The target is an ArsR family transcriptional regulator from Candidatus Lokiarchaeota.

Target sequence: MVDHAFYLKAVNNPIRREMLRFLNEVEKTSQEDLFEKLKANNILDKEDVFKYNIDYLIQADCVKKIEEDGNKINFKILQAGKVIEKY

Starting antibody Fv, numbered sequentially along each chain: VH: QVQLQQSGAELARPGASVKLSCKASGYTFTLVLISWVKQRTGQGLEWIGENAPIINSAYHNEKFRGKATLTADKSSSTAYVQLSSLTSEDSAVYFCARSDYETSETYWGQGTLVTVSA VL: DVLMTQTPLSLPVSLGDQASISCRSSQSLLDFSGGNDLEWYLQKPGQSPKLLIYKASNRDSGVPDRFSGSGSGTDFTLKISRVEAEDLGVYYCFQDYLLPYTFGGGTKLEIK

Structure prediction before any mutation:
Amino acid sequence: MVDHAFYLKAVNNPIRREMLRFLNEVEKTSQEDLFEKLKANNILDKEDVFKYNIDYLIQADCVKKIEEDGNKINFKILQAGKVIEKY
Amino acid sequence: QVQLQQSGAELARPGASVKLSCKASGYTFTLVLISWVKQRTGQGLEWIGENAPIINSAYHNEKFRGKATLTADKSSSTAYVQLSSLTSEDSAVYFCARSDYETSETYWGQGTLVTVSA
Amino acid sequence: DVLMTQTPLSLPVSLGDQASISCRSSQSLLDFSGGNDLEWYLQKPGQSPKLLIYKASNRDSGVPDRFSGSGSGTDFTLKISRVEAEDLGVYYCFQDYLLPYTFGGGTKLEIK
Repeated sequence: MVDHAFYLKAVNNPIRREMLRFLNEVEKTSQEDLFEKLKANNILDKEDVFKYNIDYLIQADCVKKIEEDGNKINFKILQAGKVIEKY
Repeated sequence: QVQLQQSGAELARPGASVKLSCKASGYTFTLVLISWVKQRTGQGLEWIGENAPIINSAYHNEKFRGKATLTADKSSSTAYVQLSSLTSEDSAVYFCARSDYETSETYWGQGTLVTVSA
Repeated sequence: DVLMTQTPLSLPVSLGDQASISCRSSQSLLDFSGGNDLEWYLQKPGQSPKLLIYKASNRDSGVPDRFSGSGSGTDFTLKISRVEAEDLGVYYCFQDYLLPYTFGGGTKLEIK
């Protein structure tokens, strides 16, 4: 169960809002594609910064981490992440 | 009652490493963020980074990347900062501070003095 | 990184004076909830910093009402309506919106 105060903390950050914006455009994407998209837009440039922030969104139930064949990691937008985009 | 108890003063030689601890009591450790702050004598405050136990992760300020490593142990409700390859520039008081997701309350530890001398 | 510029660096006062401290950020601290992620701290000699104001204008529990914070976006002010001896020390602004979080350089409130 996602704590409401944590959810609000998670979505009230510009890096995490840009992550949500990109994921709302594509709904699902690979870790590599999302990271490179964020780098290309000067949102972040280090993998540990990416991991810290995407983990917030996963814990807040805004994003689902999907591990597939060959240890491929994808991220999928969830309803809580779609709703916040409108605000 | 919320308390942050920091480990005792450290005297170290250049090139060594030290690991400072910050033990939280009175609340569930996973519900808070633990920040680390450096203050050199007579100087201002520098934010080192934060432990986020709920996501089992930490953020490191780029200025301290390679110098400071933030970890946490949920079972002991303790956050750590390890300072490596010490130089005189690392001589400072190191504070931990916690914040609660639900309240605006912020609590600070008493600080740990680190002295690096040959 | 967000640069936090405090002025003045030193503020000499007489007890009972009104004091005003400015903090300017290099980027907006207005968050998506409409709040400003700006805090004010007081650090007395030999002590840990103590939170005074959060979200730019809200007093922390137990902080006297002679302290008030104001401002939005990039320009923030801490005011003390009647300075008391216990108010002396170094004041810091701090932003916790944009990683890495950053402190201002400090303002020393001291007796003339």

All structures and outcomes here are computed, and none has been confirmed by experiment.

## Heavy 57 and light 97

Problem: Heavy Ser57 in CDR-H2 grazes target Lys51, Tyr52 and Asp55. Light Tyr97 in CDR-L3 rests on target Pro14 and makes a backbone hydrogen bond with Asn13. What does heavy Ser57Met + light Tyr97Phe do?

Solution: It is predicted to diminish binding sharply, so the starting design stays. No reliable complex emerges. Methionine may crowd the target, but the two mutations cannot be judged separately.

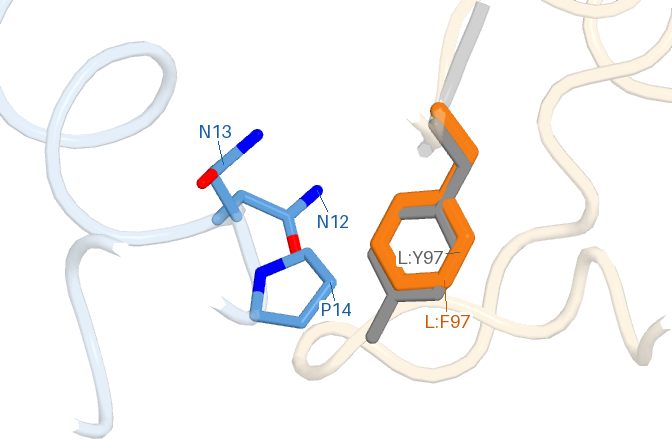
Light Tyr97Phe near target Asn13 and Pro14, with the old side chain gray, the new one orange and target residues blue. Dashes in these pictures mark polar contacts in a single prediction; the description keeps to bonds found in a majority of the models.

## Heavy 58 and 102

Problem: Heavy Ala58 brushes target Tyr52, while heavy Glu102 in CDR-H3 contacts target Ala5 near the like-charged Asp3. How does heavy Ala58Tyr + Glu102Ser fare?

Solution: It comes out far behind in the prediction and is dropped. The model cannot place it confidently. Perhaps the bulky tyrosine outweighs any relief from charge repulsion.

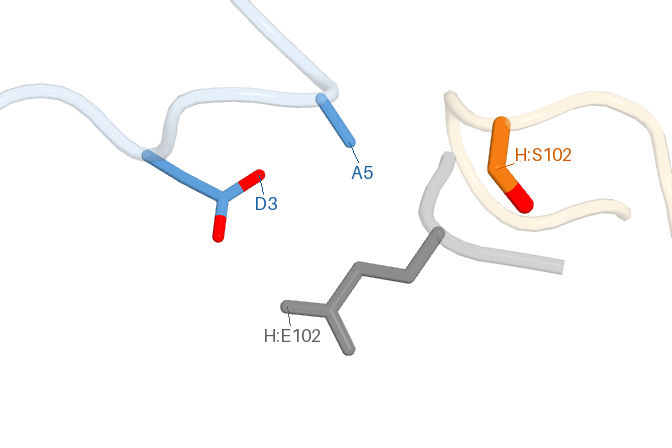
Heavy Glu102Ser with target Asp3 and Ala5.

## Light 33 and 97

Problem: Light Ser33 in CDR-L1 only skims target Asn12, and light Tyr97 meets target Asn13 and Pro14. What follows from light Ser33Leu + Tyr97Phe?

Solution: The pair is predicted to boost binding and becomes the best design so far. Leu33 packs against target Leu8 and Asn12, while Phe97 keeps Pro14 but loses the hydrogen bond. The added hydrophobic contact probably explains the gain. Phe97 is evidently tolerable, which casts suspicion on the earlier heavy Met57.

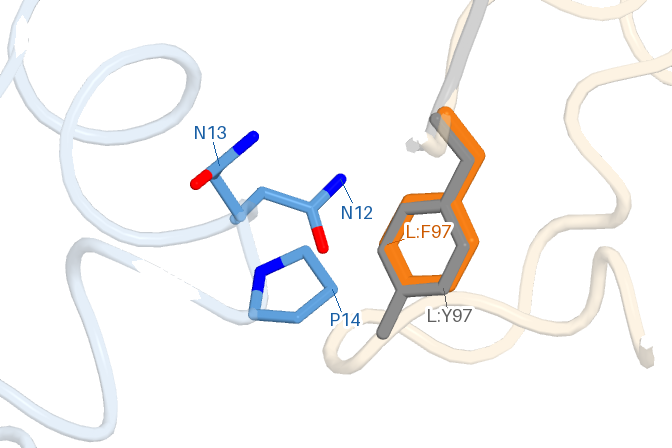
Light Tyr97Phe beside target Asn12, Asn13 and Pro14.

## Heavy 33, light 31 and 101

Problem: Light Asp31 hydrogen-bonds to target Asn12. Heavy Leu33 grazes target Lys9, Tyr52 and Tyr56, and light Tyr101 grazes Lys9. What about heavy Leu33Ala + light Asp31Lys + light Tyr101Arg?

Solution: This variant is far less likely to bind, by the model, and is discarded. Light Lys31 makes no hydrogen bond, light Arg101 has no stable contact, and neighbouring light Phe32 stops packing against target Asn12 and Asn13. Disturbing this polar loop may be the cost.

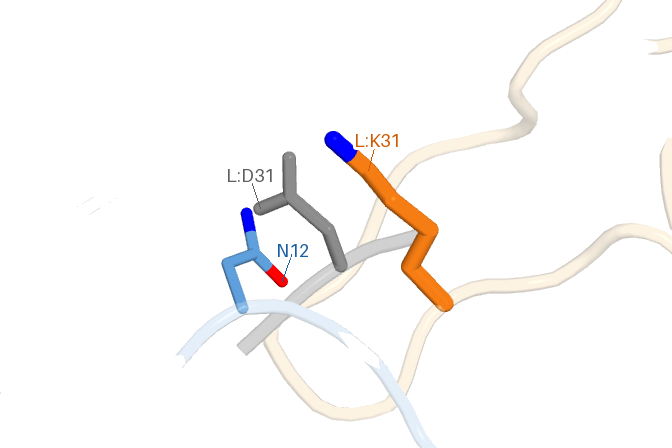
Light Asp31Lys at target Asn12.

## Heavy 101 and light 97

Problem: Heavy Tyr101 lies against Ala5, Phe6 and Lys9 on a target helix, and light Phe97 against target Pro14. Does heavy Tyr101Phe + light Phe97Tyr matter?

Solution: The exchange is predicted to be neutral and is not kept. Heavy Phe101 retains Ala5 and Phe6, and light Tyr97 retains Pro14. The rings appear to matter more than their hydroxyls.

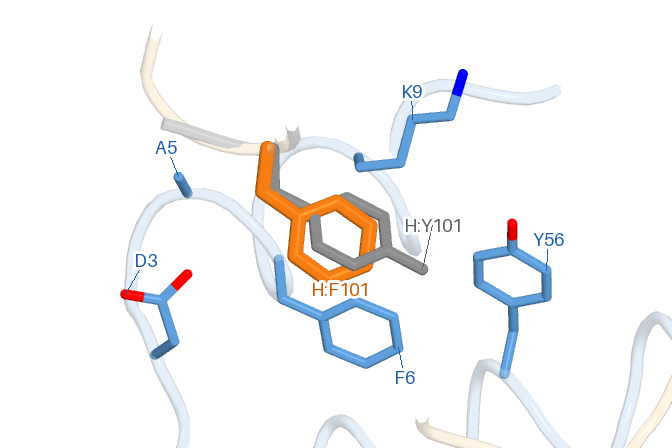
Heavy Tyr101Phe with target Ala5, Phe6 and Lys9.

## Heavy 31 and 101

Problem: Heavy Leu31 in CDR-H1 has no stable target contact, while heavy Tyr101 covers target Ala5, Phe6 and Lys9. What does heavy Leu31Arg + Tyr101Phe bring?

Solution: It is expected to enhance affinity, and both mutations carry forward. Arg31 forms a salt bridge with target Asp3, and Phe101 packs against Asp3, Ala5 and Phe6. Since Phe101 was just part of a neutral pair, the charge pairing is the likelier cause.

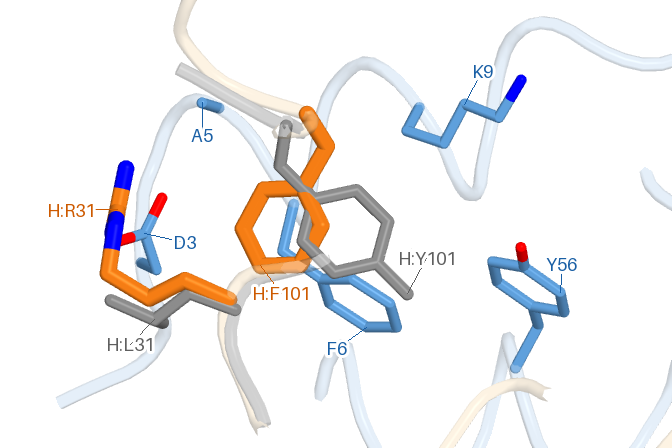
Heavy Leu31Arg + Tyr101Phe near target Asp3, Ala5 and Phe6.

## Heavy 59 and light 97

Problem: Heavy Tyr59 sits against target Val49 and Tyr52, and light Phe97 against target Pro14. How does heavy Tyr59Val + light Phe97Ile compare?

Solution: Predicted binding is about the same, and the best design so far stands. Heavy Val59 keeps both contacts and adds target Asp48. Light Ile97 holds Pro14 and makes a backbone hydrogen bond with Asn13. Neither site seems to require a ring.

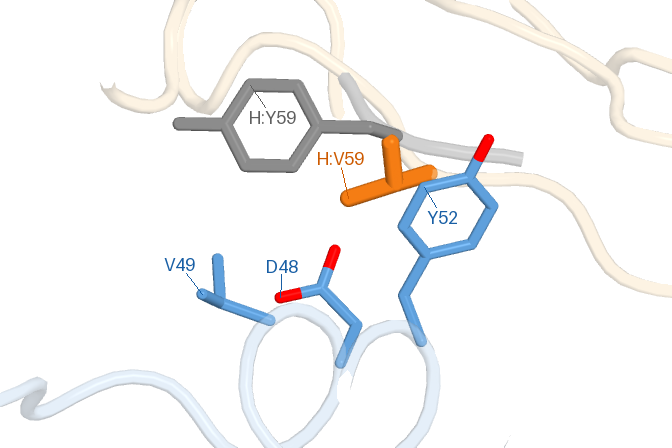
Heavy Tyr59Val with target Asp48, Val49 and Tyr52.

## Heavy 31 and 101, light 31

Problem: Heavy Arg31 pairs with target Asp3, heavy Phe101 covers Asp3, Ala5 and Phe6, and light Asp31 bonds to target Asn12. What happens with heavy Arg31Lys + heavy Phe101Val + light Asp31Ser?

Solution: The trio is predicted to be strongly deleterious and is set aside. The salt bridge disappears and heavy Val101 reaches only Phe6. Light Ser31 still bonds to Asn12, but light Phe32 loses packing against target Asn12, Asn13 and Pro14. Several patches seem to loosen together.

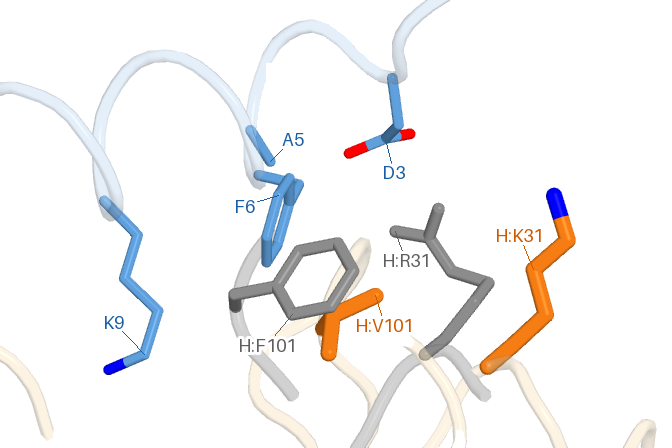
Heavy Phe101Val + Arg31Lys near target Asp3, Ala5 and Phe6.

## Heavy 59 and 101, light 32

Problem: Heavy Tyr59 contacts target Val49 and Tyr52, heavy Phe101 contacts Asp3, Ala5 and Phe6, and light Phe32 spans Asn12, Asn13, Pro14 and Arg17. How does heavy Tyr59Gln + heavy Phe101Pro + light Phe32Ile do?

Solution: It comes out behind in the prediction and is not adopted. Heavy Gln59 trades Val49 for a hydrogen bond to target Asn53, heavy Pro101 packs only against Lys9, and light Ile32 misses Pro14. The Asp3 salt bridge also goes. The new contacts apparently cannot replace these losses.

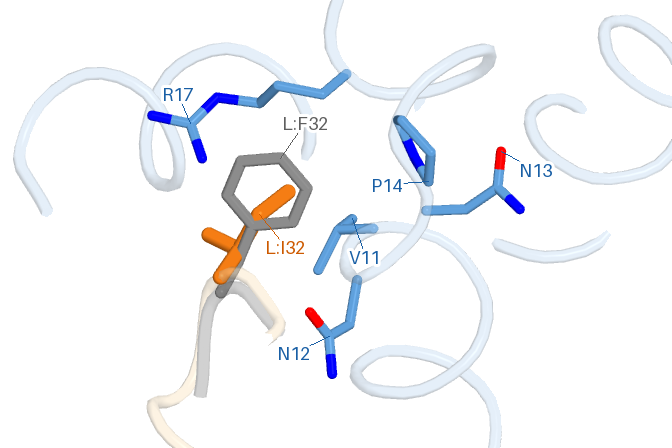
Light Phe32Ile with target Asn12, Asn13, Pro14 and Arg17.

## Light 32 and 99

Problem: Light Phe32 covers target Asn12, Asn13, Pro14 and Arg17, while light Leu99 skims Asn13, Tyr52 and Asn53. What comes of light Phe32Glu + Leu99Thr?

Solution: It is expected to reduce affinity and is left behind. Glu32 keeps a backbone hydrogen bond with Asn12 but packs only against Arg17, without a salt bridge. Thr99 has no lasting contact. Lost nonpolar surface is a plausible cause.

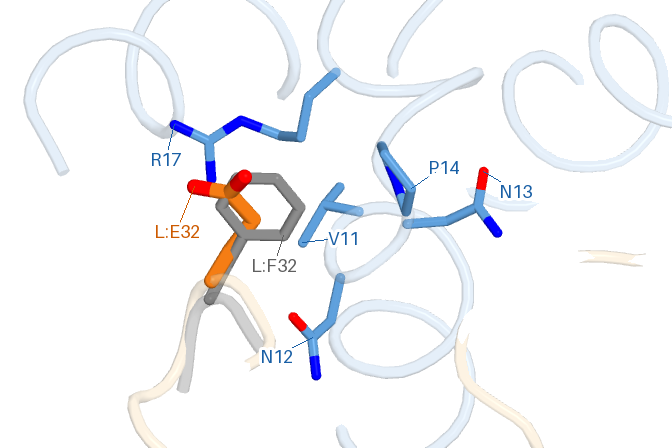
Light Phe32Glu near target Asn12, Pro14 and Arg17.

## Heavy 32, light 97 and 98

Problem: Heavy Val32 has no stable target contact, and light Phe97 and Leu98 both rest on target Pro14. What is the effect of heavy Val32Ala + light Phe97Tyr + light Leu98Val?

Solution: The variant comes out ahead in the prediction and becomes the best design so far. Light Tyr97 regains the backbone bond with target Asn13, and heavy Glu50 gains a hydrogen bond to target Tyr56. Heavy Ala32 makes no contact and light Val98 only brushes Pro14, so any benefit from them may be indirect. No single mutation can be credited.

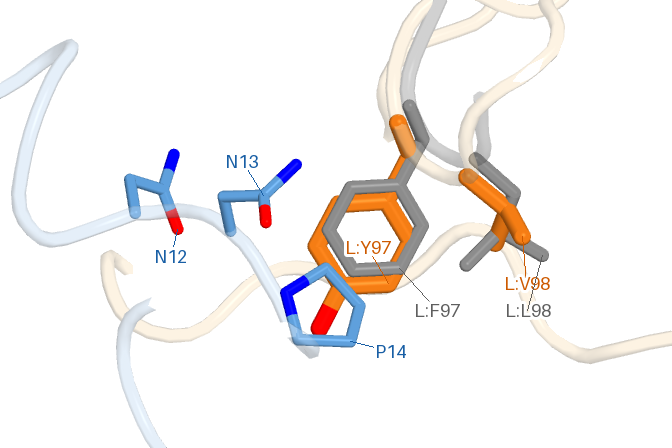
Light Phe97Tyr + Leu98Val with target Asn13 and Pro14.

## Heavy 31 and 59

Problem: Heavy Arg31 pairs with target Asp3, and heavy Tyr59 lies on target Val49 and Tyr52. How does heavy Arg31Asp + Tyr59Arg perform?

Solution: Binding is predicted to diminish greatly, and the variant is dropped. No trustworthy complex results. Asp31 would probably repel Asp3, and Arg59 puts a charge on a largely nonpolar patch.

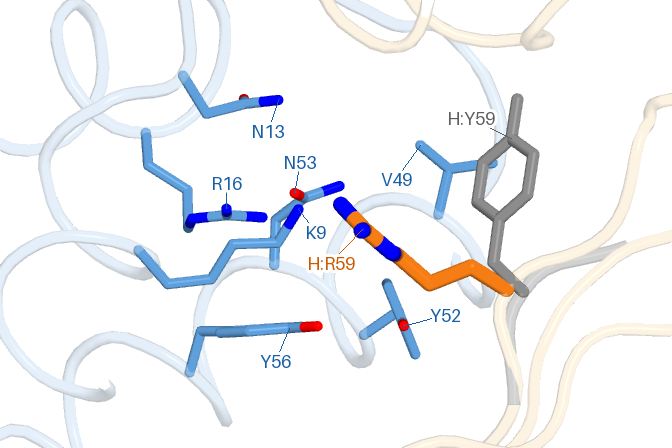
Heavy Tyr59Arg, laid onto the earlier design's pose, near target Val49 and Tyr52.

## Heavy 101, light 31 and 97

Problem: Heavy Phe101 contacts target Ala5 and Phe6, light Asp31 bonds to Asn12, and light Tyr97 meets Asn13 and Pro14. What does heavy Phe101Trp + light Asp31Asn + light Tyr97Ala do?

Solution: By the model, it is much less likely to bind, so nothing carries forward. Its placement is uncertain. Tryptophan may be too large for the helix surface, or alanine too small to cover Pro14.

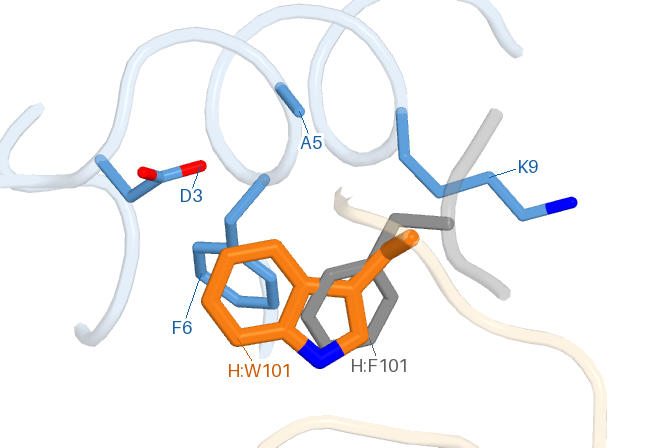
Heavy Phe101Trp with target Ala5 and Phe6.

## Light 97 and 101

Problem: Light Tyr97 engages target Asn13 and Pro14, while light Tyr101 grazes target Lys9. Where does light Tyr97Leu + Tyr101Glu land?

Solution: It falls far behind in the prediction and is discarded. Leu97 keeps Pro14 without the backbone bond, Glu101 fails to pair with Lys9, and heavy Glu50 loses target Tyr56. Since isoleucine was tolerated at light 97, Glu101 is the stronger suspect. Light Tyr101 may support the surrounding loops.

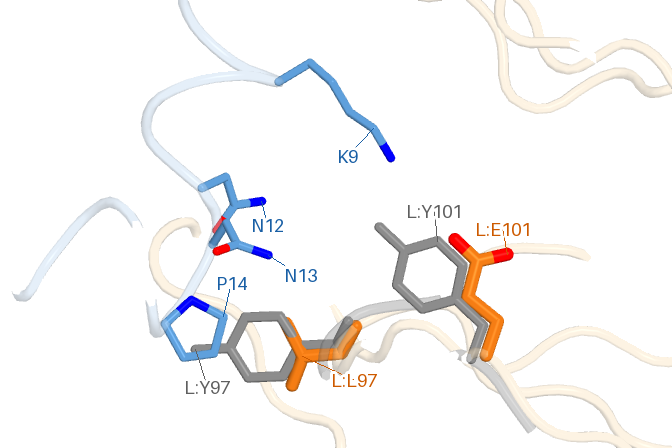
Light Tyr97Leu + Tyr101Glu near target Lys9, Asn13 and Pro14.

## Heavy 31 and 56

Problem: Heavy Arg31 forms a salt bridge with target Asp3, and heavy Asn56 has no steady partner on the target. What changes with heavy Arg31Lys + Asn56Asp?

Solution: The pair is predicted to be neutral and is not retained. Lys31 keeps the bridge and Asp56 stays unengaged. Either positive residue seems to serve, suggesting that the earlier Lys31 variant suffered from its other mutations.

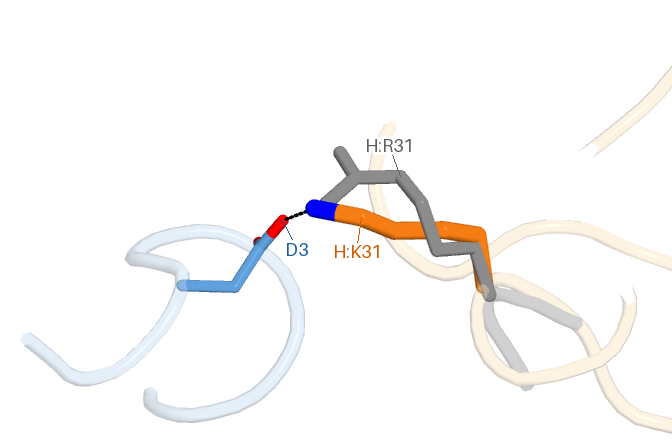
Heavy Arg31Lys with target Asp3.

## Heavy 59 and 102, light 97

Problem: Heavy Tyr59 contacts target Val49 and Tyr52, heavy Glu102 contacts Ala5, and light Tyr97 meets Asn13 and Pro14. What about heavy Tyr59Phe + heavy Glu102Gly + light Tyr97Phe?

Solution: The prediction is essentially level, leaving the best design so far in place. Both rings keep their packing, heavy Gly102 only brushes Ala5, and the hydrogen bonds to target Asn13 and Tyr56 lapse. Those bonds and the Glu102 side chain appear dispensable, pointing to heavy Tyr58 in the earlier Ser102 variant.

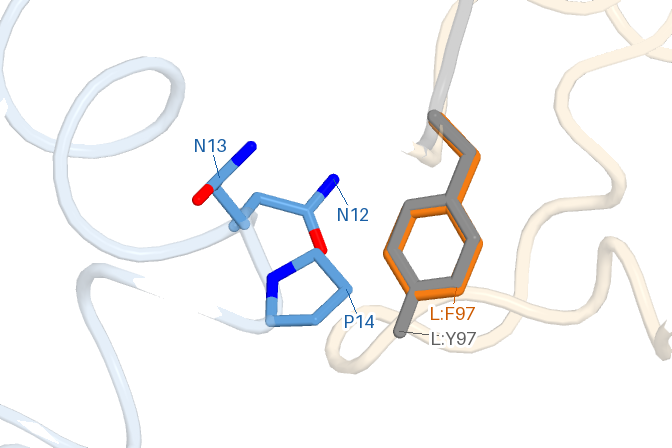
Light Tyr97Phe near target Asn13 and Pro14.

## Heavy 33 and 101, light 32

Problem: Heavy Leu33 skims target Lys9 and Tyr56, heavy Phe101 covers Ala5 and Phe6, and light Phe32 covers Asn12, Pro14 and Arg17. How does heavy Leu33Val + heavy Phe101His + light Phe32Ser fare?

Solution: It is expected to reduce affinity greatly and is set aside. Heavy Val33 just grazes Tyr56, and heavy His101 just grazes Lys9. Light Ser32 hydrogen-bonds to Asn12 and Arg17, and light Asp96 gains a salt bridge with Lys9, yet these apparently cannot offset the lost aromatic packing.

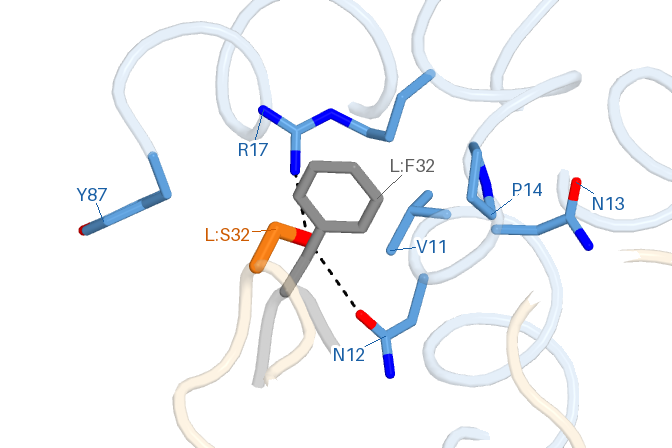
Light Phe32Ser with target Asn12, Pro14 and Arg17.

## What this target wants

The best design overall carries heavy Leu31Arg + Val32Ala + Tyr101Phe and light Ser33Leu + Leu98Val. It comes out far ahead of the start in the prediction, with a confidently modelled interface.

Final sequence: VH: QVQLQQSGAELARPGASVKLSCKASGYTFTRALISWVKQRTGQGLEWIGENAPIINSAYHNEKFRGKATLTADKSSSTAYVQLSSLTSEDSAVYFCARSDFETSETYWGQGTLVTVSA VL: DVLMTQTPLSLPVSLGDQASISCRSSQSLLDFLGGNDLEWYLQKPGQSPKLLIYKASNRDSGVPDRFSGSGSGTDFTLKISRVEAEDLGVYYCFQDYVLPYTFGGGTKLEIK

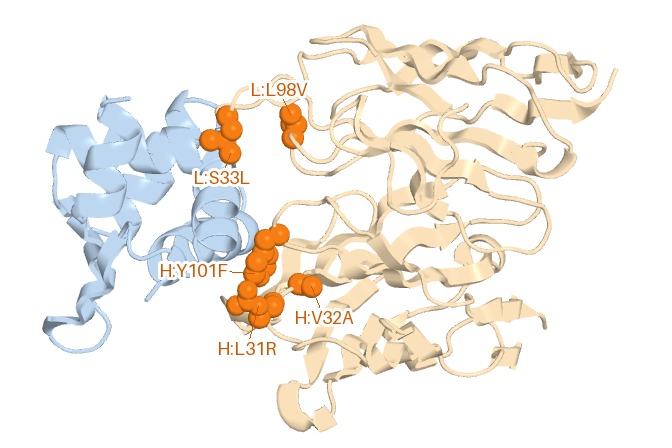
The whole final complex, target pale blue and binder pale orange, with side chains that differ from the start as orange spheres.

On the heavy chain, the predictions favor arginine or lysine at 31 facing target Asp3, phenylalanine or tyrosine at 101 over Ala5 and Phe6, and a hydrophobic residue at 59 against Val49 and Tyr52. Heavy Glu50, Ile54, Ile55 and Arg65 also carry the interface, around target Asp48, Tyr52, Tyr56 and Gln59, but were never varied.

On the light chain, they favor Asp31 bonding to target Asn12, Phe32 over Pro14 and Arg17, Leu33 against Leu8, and tyrosine, phenylalanine or isoleucine at 97 on Pro14.

They disfavor bulk at heavy 57 or 58, shrinking heavy Leu33, an acid at heavy 31, a charge at light 101, and trading the aromatic packing of heavy 101 or light 32 for polar contacts. Each caution is an inference from mutations made in combination.